# Fitting a minibinder to a MarR-family regulator

The binder covered a mixed surface on a MarR-family DNA-binding transcriptional regulator from Chitinophaga. A loop offered two prolines, a tyrosine and exposed backbone, while the neighboring helices presented polar and charged side chains with a few hydrophobic ones among them.

Target sequence: MNHAQDITLASDMRAALSRLLRQLRKQPVPYQVSVTEHTTLALLDLHKQLLPSELAAMEKVTAQAMSQMLNNLEAQGYIKRTPLEDDKRKVQVSLSKEGARVLTEMRNIRAEWLAKAMSALLNADEKKVLKQAAGIIQRLADYEEHKA

Starting minibinder, 94 residues: SPREFAEKLKKRYLKRLERQLKEDLDPKEIKQRAKLVFKQMGKILDFLAFYKGEDYKKERKEVRKIYRKFRKNAKGNPKKAYRAMLRAQKKILE

Predicted structure:
Amino acid sequence: MNHAQDITLASDMRAALSRLLRQLRKQPVPYQVSVTEHTTLALLDLHKQLLPSELAAMEKVTAQAMSQMLNNLEAQGYIKRTPLEDDKRKVQVSLSKEGARVLTEMRNIRAEWLAKAMSALLNADEKKVLKQAAGIIQRLADYEEHKA
Amino acid sequence: SPREFAEKLKKRYLKRLERQLKEDLDPKEIKQRAKLVFKQMGKILDFLAFYKGEDYKKERKEVRKIYRKFRKNAKGNPKKAYRAMLRAQKKILE
């Protein structure tokens, strides 16, 4: 295993994952949530509470763009803003109960499509490989280049 | 099943529209809320059409017509126009 083979595998994996994600996102969902807004909800699910500035940095958007997205999500009832105990001038953003339900339901709709595709296209051995691959992909997603 | 989820979704959204009818909104928020309801209705109808295998083109046209009427009527009385829009959109799902 050499570096050139690792680059080729990484490129192939990135392309395959991108294509699969596009197919998953084509599935109709009954919620008016943009791709960027969905990413914001997912980040809040993962990190629980974030400042608007942290969200803007993670999504690489301007503070103004993030403020507008958060206003739209709040108007739909999907997020909460809570003043920090230490500094009430700052507000943290978190999922509401409705926001968490919406995120879960959108994920379930896409999981149902994927499960259907797996049943139609894969044998038992391929499903086992995919289960192992899912665990490996999760470990890669947690990679941090600079540790504290 | 997808059909059962679609029916639960429809019932849950009907309850949300009922609750929104009772809200006392700042007139400045009404335009944003009406646009969100309009877009959300479109998403629900597309979802129902896809998962139930049914044609909802008439309902989609009516959703757009109701929103256009809201925009005209909101110039005079935004709260009244918004409540009329919510009632009309609710009937499409009932």
């Amino acid at each position: 295993m050499n570096h050139a083979q690792d680059i080729t595998l990484a490129s192939d994996m990135r392309a395959a994952l991108s294509r699969l994600l596009r197919q998953l996102r084509k599935q109709p969902v009954p919620y008016q949530v943009s791709v960027t807004e969905h990413t914001t909800l997912a980040l809040l699910d993962l990190h629980k509470q974030l400042l608007p500035s942290e969200l803007a940095a993670m999504e690489k958007v301007t503070a103004q763009a993030m403020s507008q997205m958060l206003n739209n999500l709040e108007a739909q009832g999907y997020i909460k803003r809570t003043p920090l105990e230490d500094d009430k001038r700052k507000v943290q953003v978190s999922l509401s109960k409705e926001g968490a339900r919406v995120l879960t339901e959108m994920r379930n709709i896409r999981a149902e499509w994927l499960a259907k595709a797996m049943s139609a296209l894969l044998n038992a051995d391929e499903k086992k490989v995919l289960k192992q691959a899912a665990g490996i992909i999760q470990r890669l997603a947690d990679y941090e280049e600079h540790k504290a | 099943s997808p059909r059962e989820f679609a029916e639960k979704l429809k019932k849950r959204y009907l309850k949300r529209l009922e609750r929104q009818l009772k809200e006392d909104l700042d007139p400045k928020e009404i335009k944003q809320r009406a646009k969100l309801v309009f877009k959300q209705m479109g998403k629900i109808l597309d979802f129902l059409a896809f998962y139930k295998g049914e044609d909802y083109k008439k309902e989609r046209k009516e959703v757009r017509k109701i929103y256009r009427k809201f925009r005209k009527n909101a110039k005079g009385n935004p709260k009244k126009a918004y409540r009329a829009m919510l009632r009309a959109q609710k009937k499409i799902l009932e």

The binder's first helix lay mainly against the target's loop at Pro30 and Tyr31 and the helix bearing Arg101, Glu105 and Ile109. Its second helix ran from target Asn72 and Ala75 along the loop to Pro28. All structures and effects on binding were computed, not measured. Each mutant was compared with the reference, meaning the best design up to that point.

## 1. Q40I, F47Y, Y51G

Binder Gln40 hydrogen-bonded to the backbone of target Pro30 and Gln32. Binder Phe47 rested on target Val29, Pro30 and Ile109, while Tyr51 grazed target Pro28 and Ile109. The triple mutant underperformed in silico and had no reliable pose. Isoleucine cannot make side-chain hydrogen bonds, which may have mattered, but the three effects could not be separated.

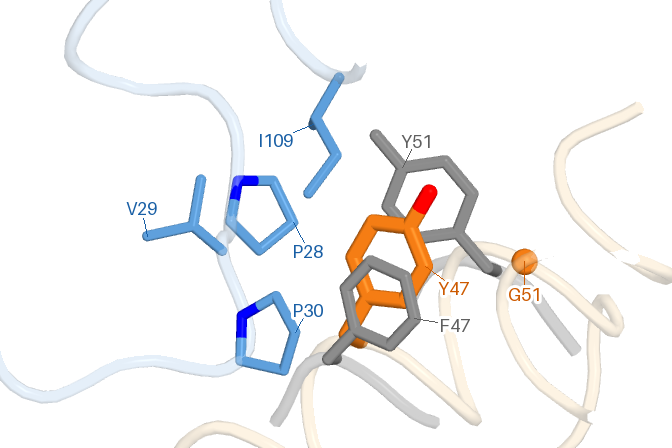
F47Y and Y51G beside target Pro28, Val29, Pro30 and Ile109, with old side chains gray, new ones orange and target residues blue. Each close-up shows one of several predicted models, with close polar atoms joined by dashes; the discussion ignores those that don't recur across predictions.

## 2. Q32L

The binder's Gln32, on its second helix, hydrogen-bonded to target Asn72. Leucine here was predicted to stabilize the complex, and this mutant became the reference. Leu32 sat against target Ala75, suggesting that covering a small nonpolar spot was worth more than a hydrogen bond for which water competes.

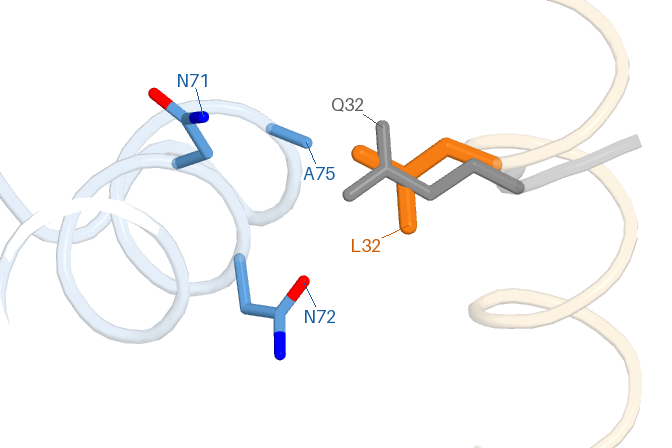
Q32L with target Asn71, Asn72 and Ala75.

## 3. R12L, R33K, I44T

Binder Arg12, on the first helix, formed a salt bridge with target Glu105, hydrogen-bonded to Tyr31 and lay against Arg101 despite their like charges. Binder Arg33 and Ile44 only brushed target Ala75 and Pro30, respectively. This combination underperformed badly in silico, and the binder could not be placed with confidence. Losing Arg12 seemed the likeliest cause, although this mutant did not isolate it.

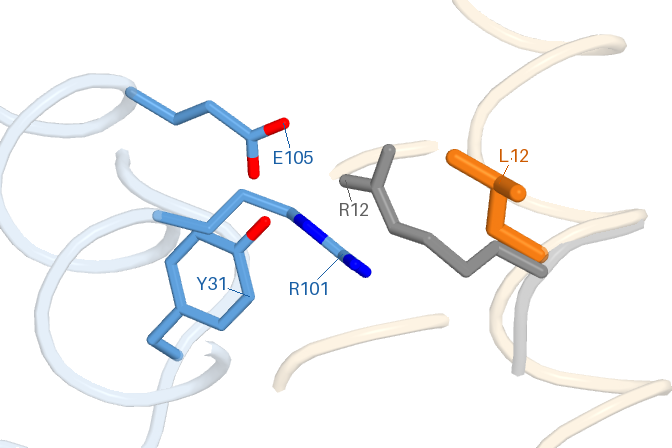
R12L laid onto the earlier design's pose, with target Tyr31, Arg101 and Glu105.

## 4. R12I

Here binder Arg12, the partner of target Tyr31, Arg101 and Glu105, was replaced alone. The mutation was predicted to destabilize the complex severely. No dependable pose emerged, but a short, branched hydrocarbon presumably made a poor neighbor for this charged patch.

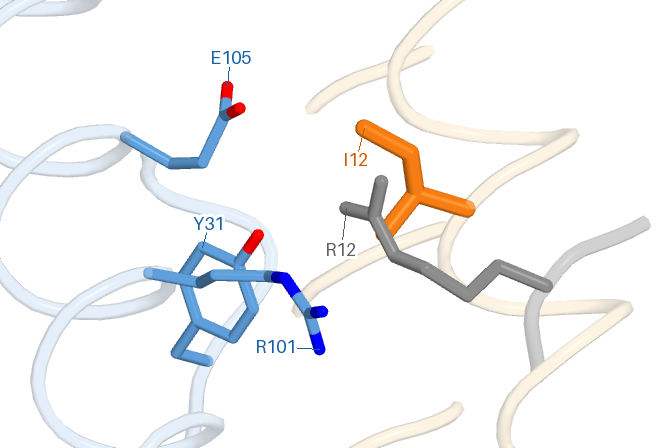
R12I with target Tyr31, Arg101 and Glu105.

## 5. R16Q

One turn along the helix, binder Arg16 hydrogen-bonded to the backbone of target Gln76. Glutamine underperformed the reference in silico. It bonded to target Glu98 instead, which apparently did not make up for losing the backbone contact, the positive charge or both.

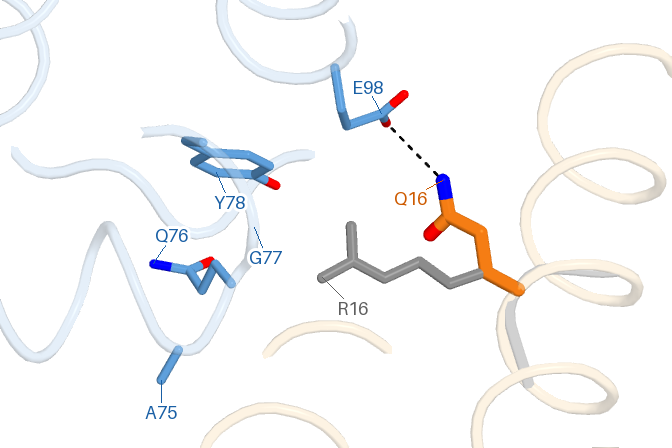
R16Q with target Ala75, Gln76, Tyr78 and Glu98.

## 6. Q40N

This mutation shortened binder Gln40, which bridged the backbone of target Pro30 and Gln32, by one methylene. A large destabilization was predicted. Asn40 kept the bond to target Gln32, packed against it and added a bond to Gln76, but lost Pro30.

Elsewhere, binder Arg16 gained a hydrogen bond to target Tyr78, while binder Leu9 and Arg12 lost target Tyr31 and binder Phe5 lost target Glu105. The shorter reach may have shifted how the whole binder sat.

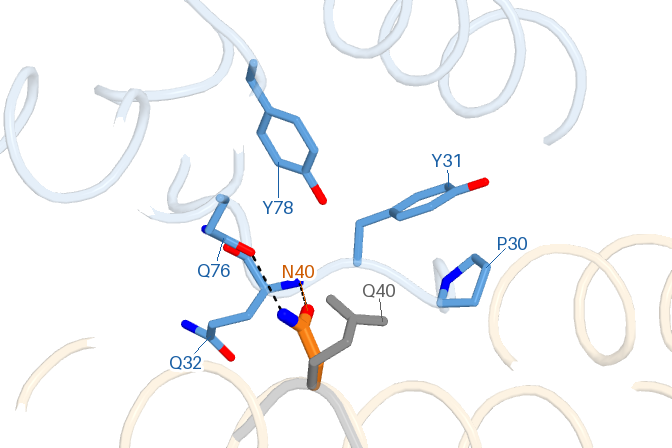
Q40N with target Pro30, Tyr31, Gln32, Gln76 and Tyr78.

## 7. Q40R

Binder Gln40, with its bonds to the target loop, was next exchanged for arginine. Predicted stability was essentially unchanged, and the reference was kept. Arg40 retained the backbone bond to target Pro30 and leaned on Tyr31, perhaps offsetting the lost bond to Gln32.

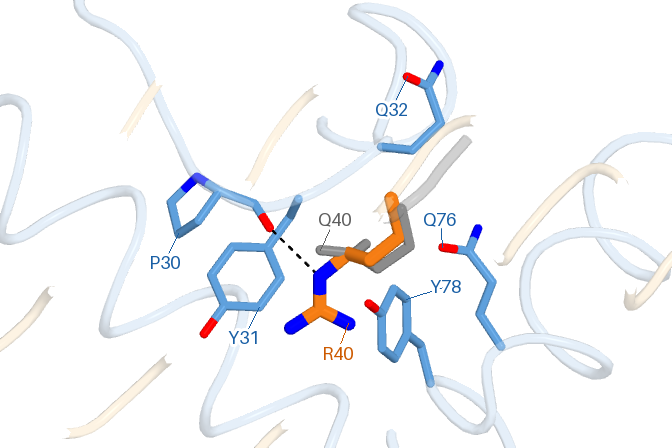
Q40R with target Pro30, Tyr31 and Gln32.

## 8. F5W

In the reference, binder Phe5 lay against target Pro30 and Glu105. The tryptophan mutant underperformed by a wide margin in silico. Its ring contacted target Asn108, Ile109 and Glu112 instead, so the larger indole probably did not fit where phenylalanine had spanned loop and helix.

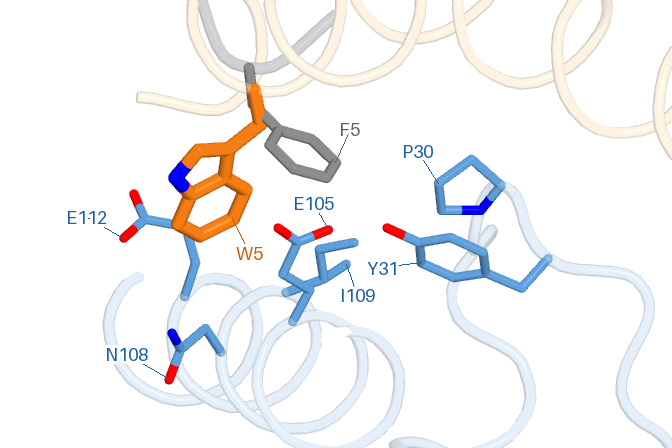
F5W with target Pro30, Glu105, Asn108, Ile109 and Glu112.

## 9. R12K

Lysine replaced binder Arg12, leaving a positive charge at the position facing target Tyr31, Arg101 and Glu105. This was predicted to destabilize the complex greatly, and no trustworthy pose was found. Charge alone therefore seemed insufficient. Arginine's reach and flat guanidinium group probably let it pair with the glutamate while lying against the target's arginine.

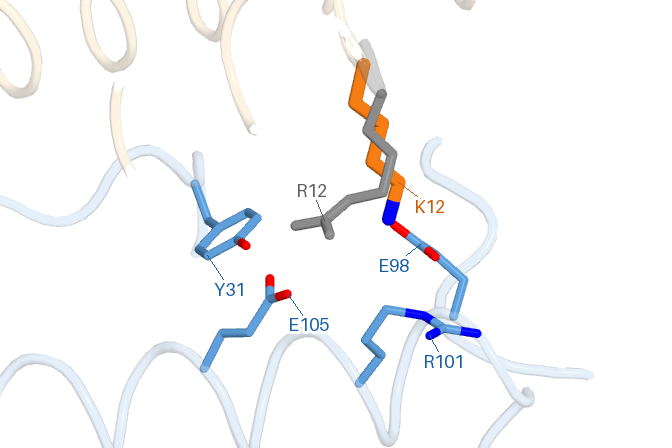
R12K with target Tyr31, Glu98, Arg101 and Glu105.

## 10. F5N, L9M, F47V

Binder Phe5, Leu9 and Phe47 all touched target Pro30, and between them also covered Val29, Tyr31, Glu105 and Ile109. In silico, the mutant underperformed heavily, leaving its placement uncertain. Removing two aromatic rings plausibly dismantled the hydrophobic cluster around the proline, though no single mutation could be blamed.

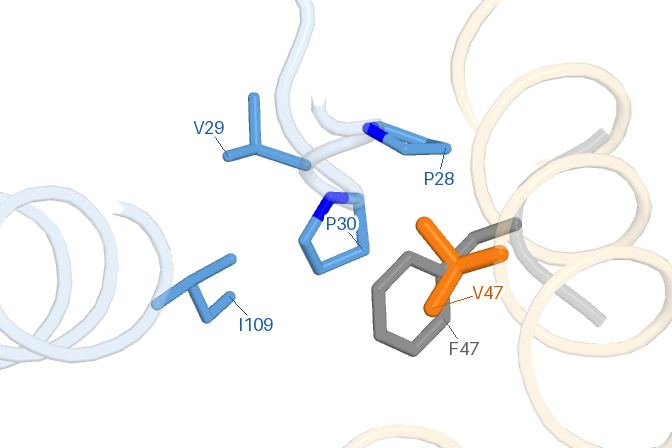
F47V with target Pro28, Val29, Pro30 and Ile109.

## 11. P2S, R16K, E29Q

Binder Pro2 and Glu29 had no persistent target contacts, while Arg16 bonded to the backbone of target Gln76. The mutant outperformed the reference in silico, and all three mutations were carried forward.

Lys16 kept the backbone bond and added packing and a salt bridge with target Glu98. Ser2 skimmed target Glu112 and Lys116, and binder Gln29 made no lasting contact. The salt bridge was an attractive explanation, consistent with neutral glutamine faring worse at position 16, but R16K was never tested alone.

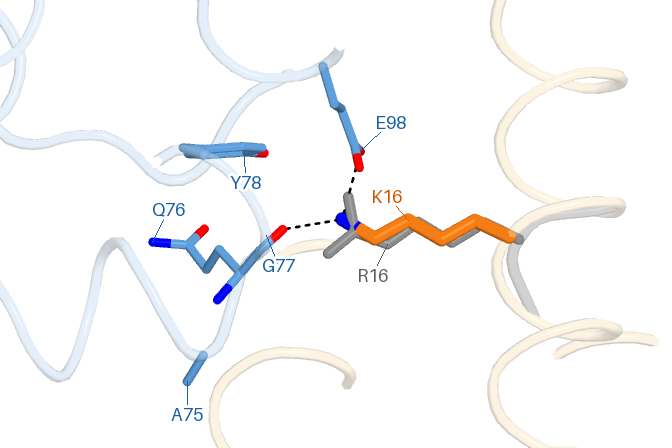
R16K with target Ala75, Gln76, Tyr78 and Glu98.

## 12. V37A

Binder Val37, on the second helix, made no regular contact with the target. Trimming it to alanine was predicted to stabilize the complex, giving a new reference. Ala37 made none either, but binder Ser2 gained hydrogen bonds to target Glu112, including one involving backbone. Binder Phe5 gained packing on target Pro30, while binder Leu36 lost target Ala75. The effect was probably indirect, through alanine's greater helix propensity or a small adjustment in helix packing.

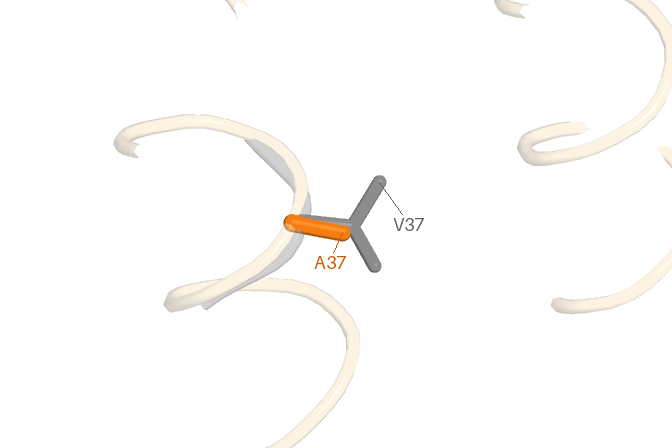
V37A, with no target residue close enough to be drawn.

## 13. Q40H

Binder Gln40 still bridged the backbone of target Pro30 and Gln32 when histidine was substituted. The mutant underperformed in silico. His40 bonded to the Pro30 backbone and rested on Tyr31, much as arginine had, so these contacts did not explain their different outcomes. Changes farther away may have mattered: binder Ile44 picked up target Pro30, but Phe5 lost it, and Ser2 lost its bonds to target Glu112.

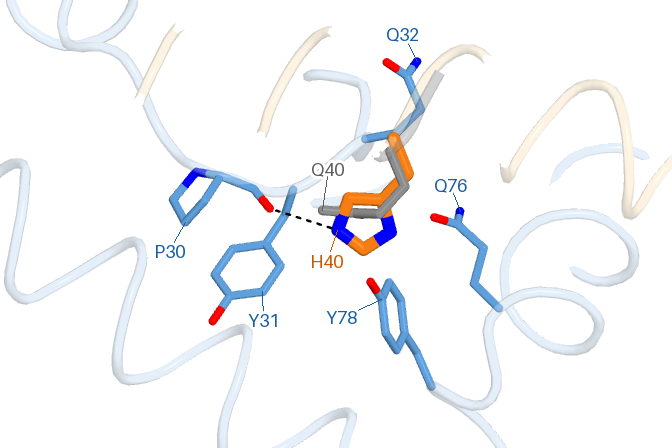
Q40H with target Pro30, Tyr31 and Gln32.

## 14. L9K

Binder Leu9, on the first helix, sat against target Pro30. Lysine was predicted to destabilize the complex strongly. It kept that contact and formed a salt bridge with target Glu105, but brought its charge close to Arg101. Again binder Ile44 gained Pro30, Phe5 lost it and Ser2 lost its bonds to target Glu112. Repulsion and the cost of partly burying a charge probably outweighed the new ion pair.

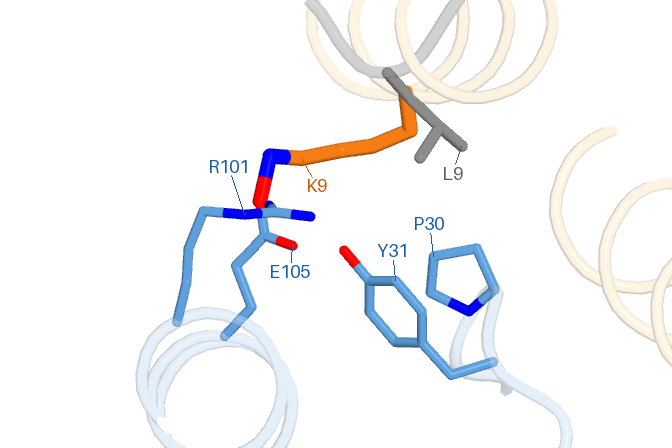
L9K with target Pro30, Tyr31, Arg101 and Glu105.

## 15. Q40W

Tryptophan took the place of binder Gln40 opposite the backbone of target Pro30 and Gln32. This mutant underperformed severely in silico and yielded no convincing pose. The rigid indole was perhaps too bulky to approach the loop as glutamine or flexible arginine could.

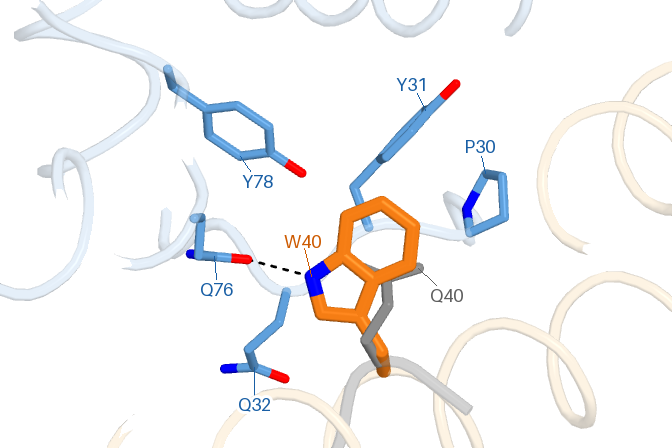
Q40W with target Pro30, Tyr31 and Gln32.

## What this target wants from a binder

The best design was mutant 12, carrying P2S, R16K, E29Q, Q32L and V37A. It far outperformed the starting design in silico, and its interface was predicted with confidence.

Final sequence: SSREFAEKLKKRYLKKLERQLKEDLDPKQIKLRAKLAFKQMGKILDFLAFYKGEDYKKERKEVRKIYRKFRKNAKGNPKKAYRAMLRAQKKILE

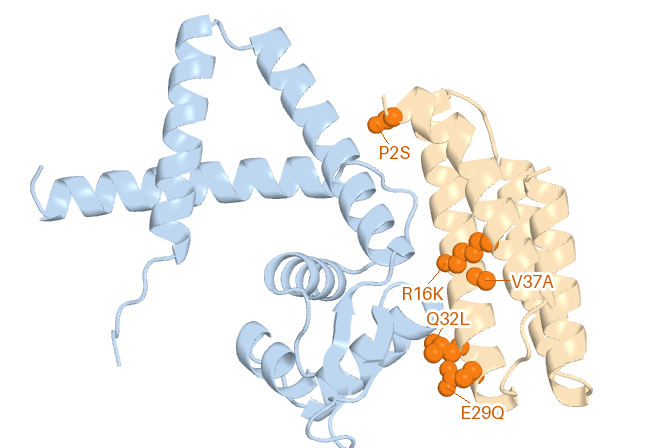
The whole final complex, with the target pale blue, the binder pale orange and side chains that differ from the start as orange spheres.

Along the target's Pro28–Tyr31 loop, the predictions favored hydrophobic cover, supplied by binder Phe5, Leu9, Phe47, Phe50 and Tyr51, although only the first two were probed singly. At binder position 40 they favored a long, flexible hydrogen-bond donor reaching the Pro30 backbone, with glutamine and arginine about equal.

Against the target's helices, they favored arginine specifically at binder position 12, facing Glu105, and leucine at 32, over Ala75. Less certainly, they favored lysine at 16, linking target Gln76 and Glu98. Away from the interface, alanine was preferred to valine at binder position 37.

The changes to avoid, by these predictions, were replacing Arg12 even with lysine, enlarging Phe5 to tryptophan, placing a positive charge at 9 or glutamine at 16, and putting a shorter amide or an aromatic ring at 40.